# Exploring an antibody interface with the bacterial protein DMD35_15285

An arginine reaches out from a loop near the start of the bacterial UPF0235 protein DMD35_15285. It offers a binder two kinds of chemistry: a charged tip that donates hydrogen bonds and a hydrocarbon stem to rest against. This protein, possibly a single domain of it, is our target, and the binder is an antibody Fv.

Target sequence: MRVDVKGTVVRVAVHVQPRASRSEIIGQHGAALKVRLQAPPVEGAANEALVRLLADSLGVPQRSVRVVAGAISRSKMVEVEGTTEDAVRALALPRNVTRRRSDG

Starting design: VH: EVQLVQSGAEVKKPGSSVKVSCKASGYTFGNFYIHWVRQAPGQGLEWIGEIDPGDGKTNYNQKFKDRATLTVDKSTSTAYMELSSLRSEDTAVYYCAREIGLAGGLVAFLIWGQGTLVTVSS VL: DIQMTQSPSSVSASVGDRVTITCKASQGVDPGLAWYQQKPGKSPKLLIYAAGILQSGVPSRFSDSGSGTDFTLTISSLQPEDFATYFCQQSISLPETFGGGTKVEIK

The predicted pose of the binder on its target:
């Protein structure tokens, strides 16, 4: 998974699956963190949903999370302040084989 | 600010039921499972079960499956745990907790409610 | 169910001491292991998750090592605020289960 660190900022590639029943992190897609987003088909809504999801998942303020590239693309680049490379990489840990959640 | 705020302490008689509430704020309620964990006085932690606020799906610790009921009210962002047929052994602090959002269903409890003491005595 | 066995049940230590707490699982739990700190009258606080990831805001003196069934929480230099009870937790298999706890006390 492509994760870059500069000072207190962690940059991560994200692949977005749109039109989900809920927003959730579902694993890794190539070099990117794979996420599903529940967002209306309104310009900017997917980016706002992504920011909220990542902030909530990492326990950082929403203002610490920014979409810095790919604003209109399923392939996005996101920067997070106040986290670590390891915390971001852990978001995509392998599926727990004994506990299953809905796959979209 | 992300918070889980629980209902107040309760004193119950054996054989009765208790329903504890857990109101969430500061995050998207439907995106993260809510878990219930209890702690008897001077004891460790015991997982009761979990609920998906998006669709209401539950998983229970087999120990509690016949007595515990987990529900949510999405309109108020509130989770509930009801425990029936209470006995003195059910005296504990009951916590709700929100998981950290890891892929693959791995769970750690990032946000905890303040706890609700339930005392069961005759 | 996966049983989680912590040792010791308590430890007496002084500020500045290195403290180690062990957690043994009845079967492999990688990477679904977490550690919590709990002070009297308070909710547990997440320290470490996913078998080694330090939660945001937790001091770097806390670390986790081990794999499979055997894990160790280390506090490299004990501080006054670290006197508390510590629990391990597995989430690889339902029901989720916790260790019995280790109380770290002033010597």

The structures and binding outcomes here are all predictions, with no affinity measurements behind them. Numbering runs sequentially along each chain, not by an antibody scheme, and that arginine is target Arg22. Binder residues are marked VH or VL. Each candidate is made from and compared with the parent, the best design so far.

## Phenylalanine in place of VH Leu102 and Gly105

Putting phenylalanine at both CDR-H3 positions is expected to hurt. In the parent, VH Leu102 rests against target Ala90 and Leu91, while the backbone of VH Gly105 hydrogen-bonds to target Arg99. The candidate has no reliable modelled placement. The rings may crowd the loop, but neither can be blamed alone, and both are dropped.

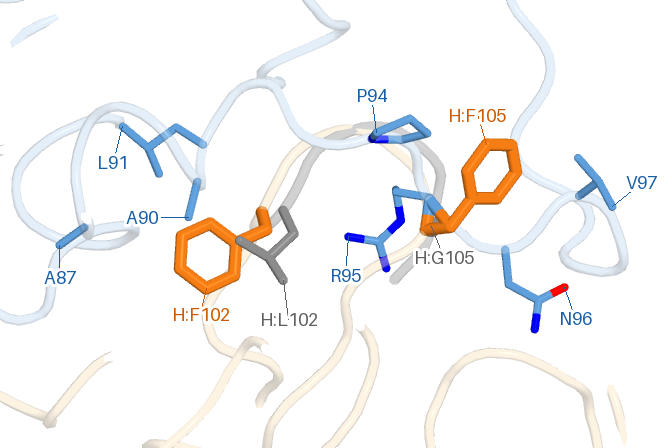
Phenylalanine in place of VH Leu102 and Gly105 near target Ala90, Leu91 and Asn96, with old side chains gray, new ones orange and target residues blue. These views use one predicted model apiece and draw its polar contacts as dashes; the text counts only contacts that most of the models share.

## Aspartate in place of VH Ile100, tyrosine in place of VL Ser56

This pair underperforms in silico, so the parent stays. VH Ile100 only grazes target Ser57, as VL Ser56 does target Leu58 and Gly82. Such light contacts do not explain the decline, and the candidate's position is too uncertain to interpret.

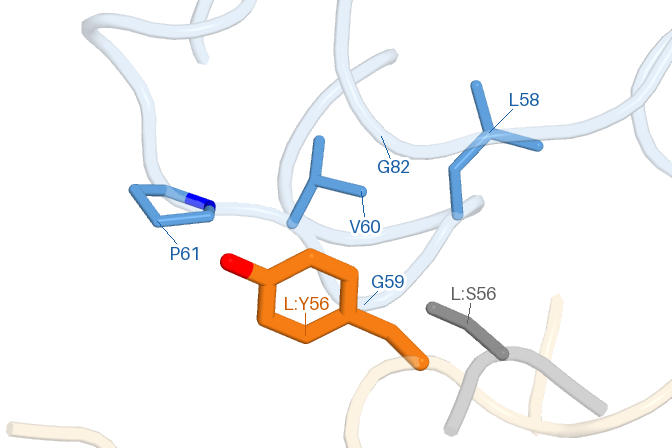
Tyrosine in place of VL Ser56, near target Leu58, Gly59 and Gly82.

## Lysine in place of VH Phe32

The predicted effect of this CDR-H1 replacement is negative. VH Phe32 lies against Asp56 and Ser57 on a target helix, whereas lysine yields no dependable complex. A positive charge near an aspartate looks attractive, but a broad, rigid ring probably fits this surface better. Phenylalanine remains.

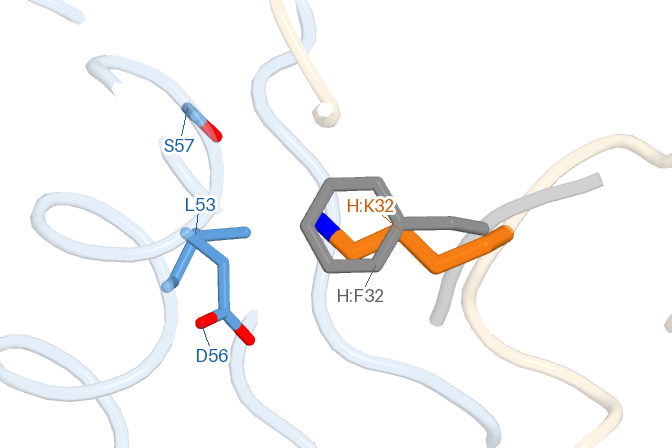
Lysine in place of VH Phe32, with target Leu53, Asp56 and Ser57.

## Isoleucine in place of VH Gly30, methionine in place of VH Ile100

Together, these replacements outperform the parent by a wide margin in silico. VH Gly30 scarcely reaches target Arg22, but isoleucine settles against it, plausibly covering the hydrocarbon stem. At VH position 100, methionine brushes target Ser57 just as isoleucine does. The contacts point toward position 30, although a joint change cannot establish credit. Both replacements enter the new parent.

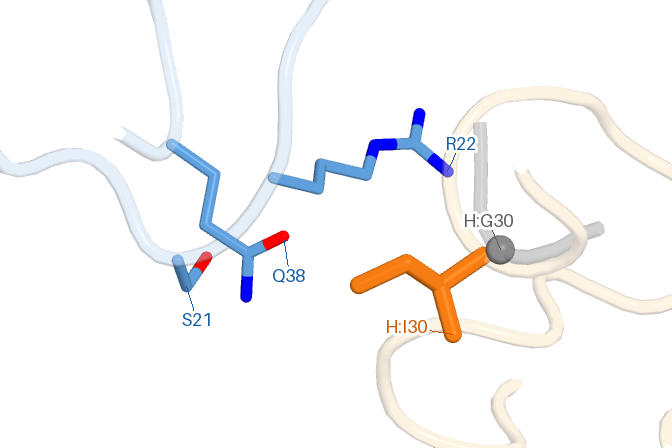
Isoleucine in place of VH Gly30, beside target Ser21, Arg22 and Gln38.

## Glutamine in place of VH Thr28

Predicted binding is about the same with glutamine. VH Thr28 skims target Arg52 and Asp56, and the longer side chain makes fuller contact with Arg52. The cost of ordering a flexible residue may offset that gain. The parent keeps threonine.

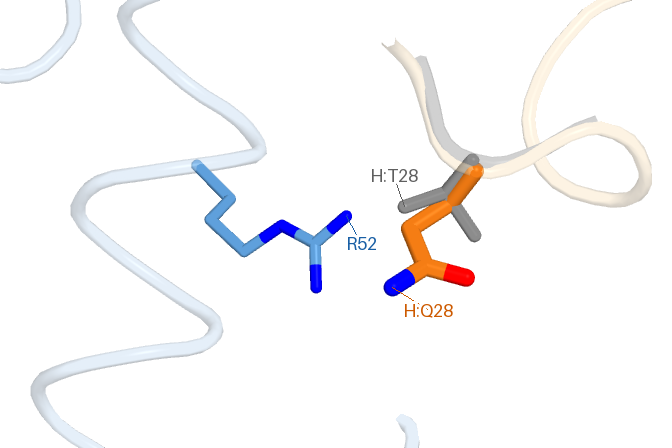
Glutamine in place of VH Thr28, next to target Arg52.

## Aspartate in place of VH Asn59

This CDR-H2 replacement is neutral in silico and is not retained. VH Asn59 has no lasting contact with the target, while aspartate just reaches target Arg100. Elsewhere, VH Val107 comes to rest on target Arg99. The new charge forms no salt bridge, which may be why it adds so little.

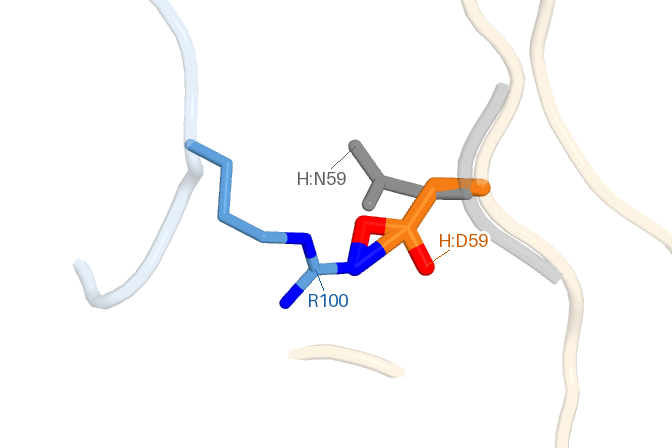
Aspartate in place of VH Asn59, near target Arg100.

## Leucine in place of VH Asn31

Leucine here is expected to hurt badly. VH Asn31 sits against target Ser23 and hydrogen-bonds to its backbone, whereas the candidate finds no convincing binding arrangement. Leucine is similar in size but cannot make that bond, suggesting that the amide matters. Asparagine stays.

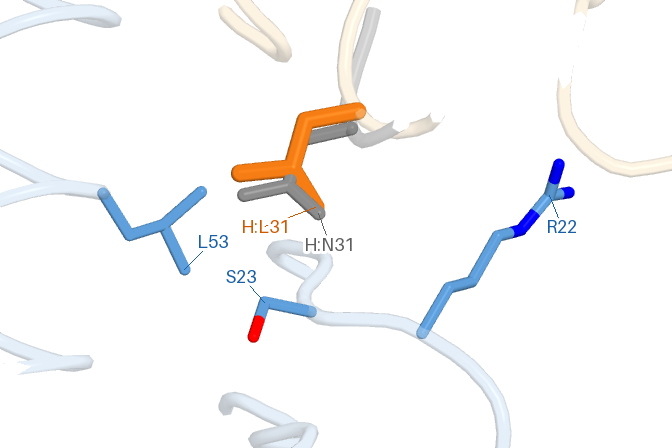
Leucine in place of VH Asn31, with target Arg22, Ser23 and Leu53.

## Asparagine in place of VH Tyr33

The predicted effect is positive, and this candidate becomes the parent. The tyrosine ring in CDR-H1 leans on target Arg22 and Arg101. Asparagine gives up that packing and hydrogen-bonds to Arg22. A compact polar partner apparently suits this spot better than a large aromatic surface. VL Pro31 also gains contact with target Leu93, which may contribute.

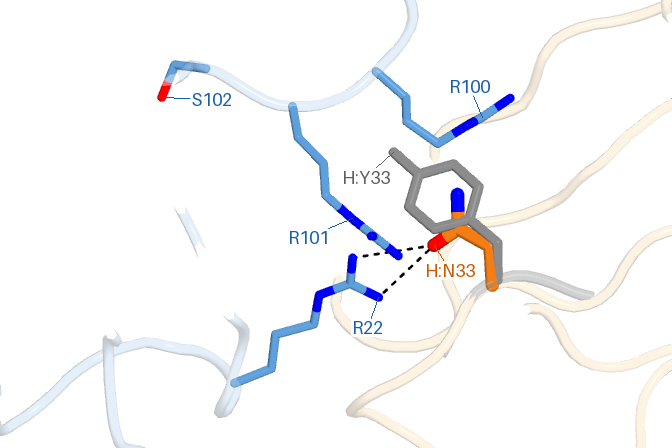
Asparagine in place of VH Tyr33, among target Arg22, Arg100 and Arg101.

## Valine in place of VL Ile53

Shortening this CDR-L2 side chain is expected to help, and valine is carried forward. Isoleucine touches Asp86, Ala87 and Ala90 on a target helix, while valine keeps Asp86 and Ala87. The smaller residue may let the helix sit more comfortably, though the contacts alone do not explain the gain.

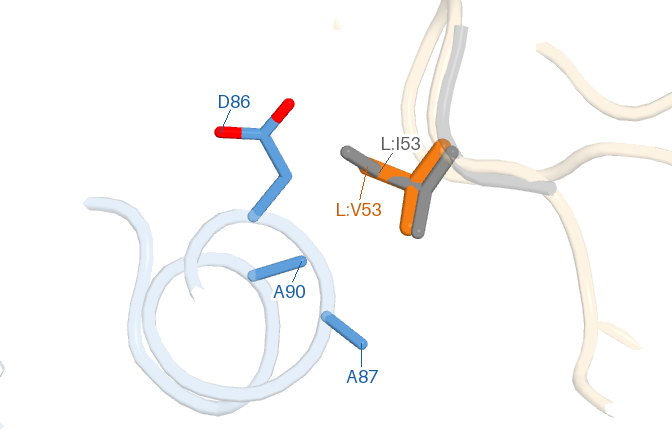
Valine in place of VL Ile53, facing target Asp86, Ala87 and Ala90.

## Glutamine in place of VH Gly105

This candidate underperforms severely in silico. In the current parent, VH Gly105 has only a faint contact with target Arg99. Glutamine bonds to Arg99 through its own backbone, lies against target Arg101 and hydrogen-bonds to that residue's backbone. Meanwhile, VH Ile30 loses its packing against target Arg22. The local gains may come at the expense of the wider fit, or CDR-H3 may need glycine's flexibility. Glycine is kept.

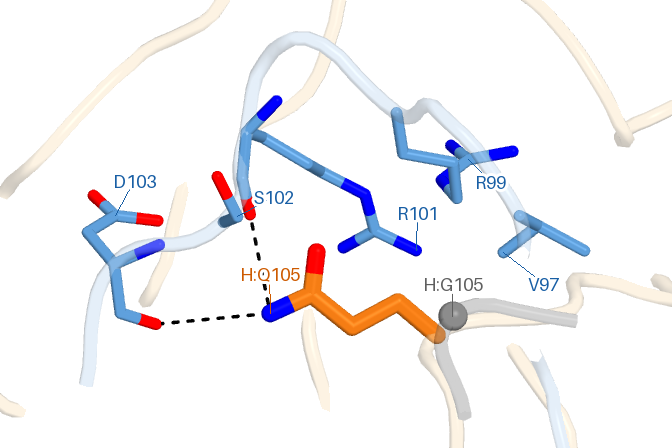
Glutamine in place of VH Gly105, near target Val97, Arg99 and Arg101.

## Threonine in place of VH Ile30, histidine in place of VH Met100

The pair has a strongly negative predicted effect and is discarded. Threonine merely brushes target Arg22 and Gln38, giving up isoleucine's closer fit with Arg22. VH Met100, whose backbone now hydrogen-bonds to target Ser57, gives way to a histidine that bonds to the Ser57 backbone and touches target Leu58. Weaker packing at Arg22 is a plausible cause, but histidine may share the blame.

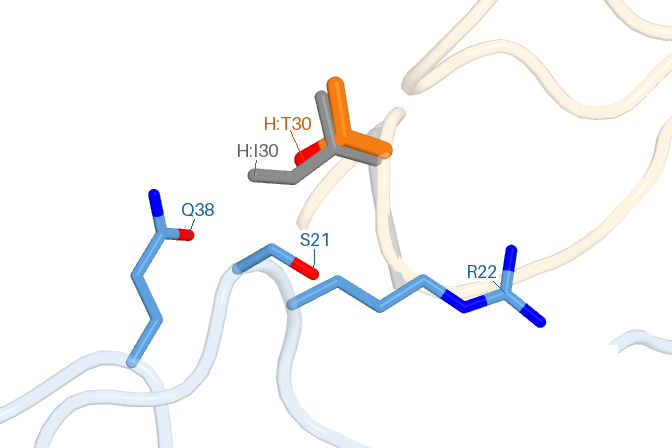
Threonine in place of VH Ile30, with target Ser21, Arg22 and Gln38.

## Aspartate in place of VH Pro53

Aspartate is expected to make little difference, so the parent stands. Old and new residues alike sit at the fringe of target Arg22. Placing a negative charge in CDR-H2 near an arginine does not guarantee the geometry for a salt bridge.

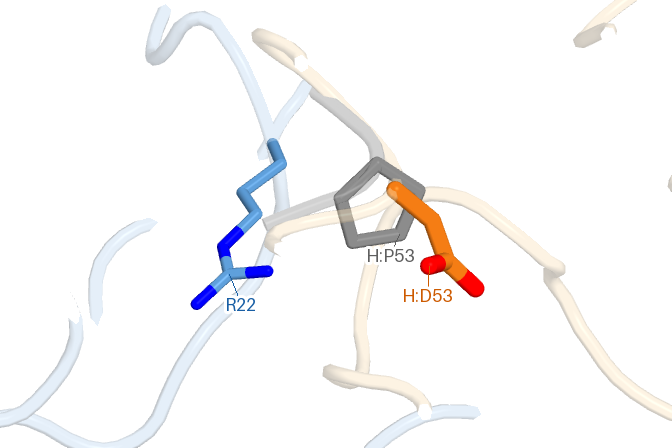
Aspartate in place of VH Pro53, beside target Arg22.

## Phenylalanine in place of VH His35

In silico, this candidate is roughly level with the parent. Histidine grazes target Arg99, and phenylalanine makes no persistent target contact. VH Tyr27 and the backbone of VH Thr28 pick up interactions with target Asp56, with no net predicted benefit. Histidine remains.

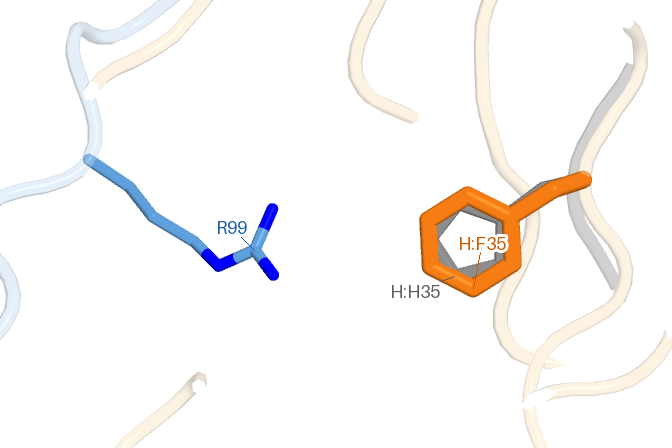
Phenylalanine in place of VH His35, near target Arg99.

## Valine in place of VH Asn31, glutamate in place of VH Asp55

These replacements are expected to hurt greatly, and neither is kept. In the parent, VH Asn31 bonds to the backbone of target Ser23, while VH Asp55 hardly meets target Asp103. The candidate cannot be placed with confidence. Given the leucine result, losing the amide is the likelier cause, though glutamate is not tested alone.

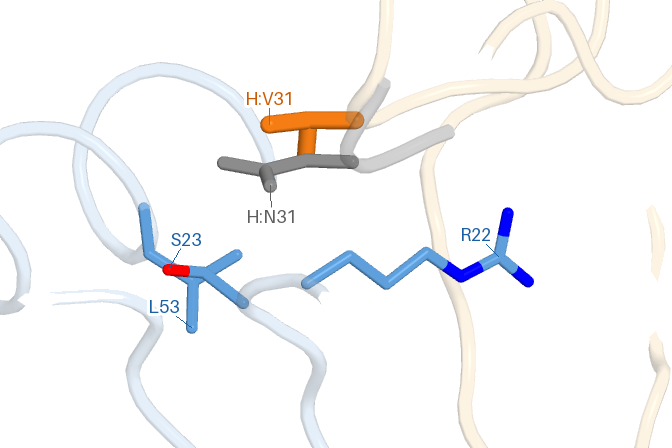
Valine in place of VH Asn31, with target Arg22, Ser23 and Leu53.

## Threonine in place of VH Arg98

The predicted effect of this CDR-H3 replacement is sharply negative. Arginine hydrogen-bonds to the backbone of target Asp56, whereas threonine has no stable target contact. The binder shifts, and VH Met100 loses its bond to target Ser57, although the backbone of VH Gly104 gains one to target Arg95. Arginine's long reach probably helps hold the orientation, and it stays.

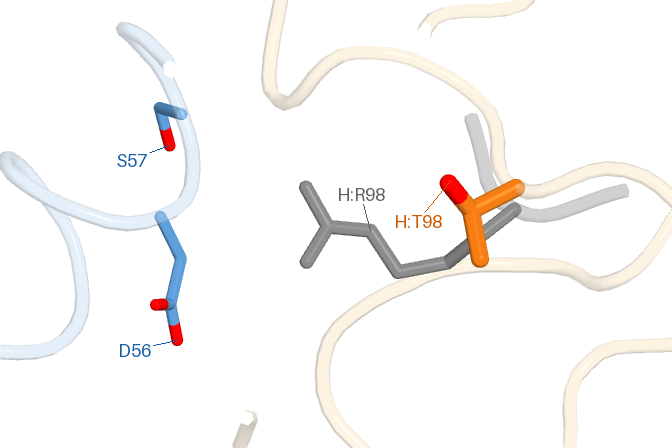
Threonine in place of VH Arg98, near target Asp56 and Ser57.

## Threonine in place of VH Ile30, lysine in place of VH Glu50

This combination underperforms in silico and is set aside. Threonine again only skims target Arg22 and Gln38. The salt bridge from VH Glu50 to target Arg99 disappears, and lysine finds no steady partner on the target. The binder moves, losing the bond between VH Met100 and target Ser57. Charge repulsion and reduced packing could both contribute.

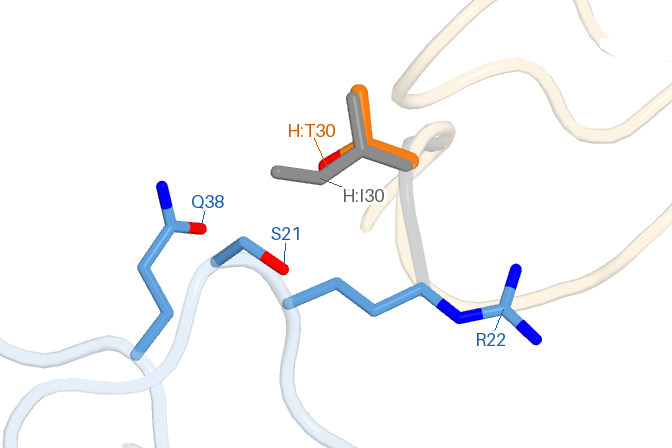
Threonine in place of VH Ile30, alongside target Ser21, Arg22 and Gln38.

## The resulting design and what the target wants

The best design overall carries VH Ile30, Asn33 and Met100 together with VL Val53. It far outperforms the start in silico, and its interface is predicted with confidence.

Final design: VH: EVQLVQSGAEVKKPGSSVKVSCKASGYTFINFNIHWVRQAPGQGLEWIGEIDPGDGKTNYNQKFKDRATLTVDKSTSTAYMELSSLRSEDTAVYYCAREMGLAGGLVAFLIWGQGTLVTVSS VL: DIQMTQSPSSVSASVGDRVTITCKASQGVDPGLAWYQQKPGKSPKLLIYAAGVLQSGVPSRFSDSGSGTDFTLTISSLQPEDFATYFCQQSISLPETFGGGTKVEIK

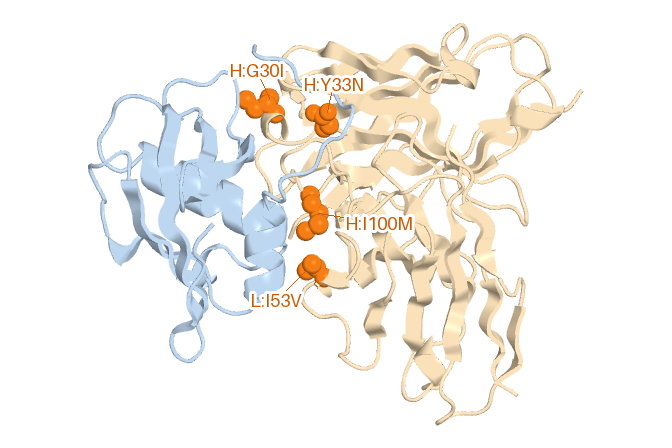
The whole final complex, with the target pale blue, the binder pale orange and side chains that differ from the start as orange spheres.

The predictions favor surrounding target Arg22 with complementary chemistry: a hydrophobic side chain at VH position 30, a small hydrogen-bonding one at VH position 33 and a salt bridge from VH Asp52. They also favor side chains that bond to the target's backbone, with VH Asn31 at Ser23 and VH Arg98 at Asp56, and the ring of VH Phe32 against target Asp56 and Ser57.

Elsewhere, the favored design meets target Arg99 with acidic VH Glu50, and target Asp86 and Ala87 with compact VL Val53. Nonpolar CDR-H3 residues extend the modelled interface, though none is tested alone: VH Leu102 on target Leu91, VH Ala103 on target Ile25 and Ile26, and VH Leu106 on target Val97.

The predictions argue against hydrophobic replacements for VH Asn31, lysine for VH Phe32, a short side chain for VH Arg98 and bulk in place of VH Gly105. Threonine at VH position 30 and charge reversal at VH position 50 also look unfavorable, on the evidence of paired changes. Extra contacts appear useful only when the central interactions survive, and even then they do not assure a predicted gain.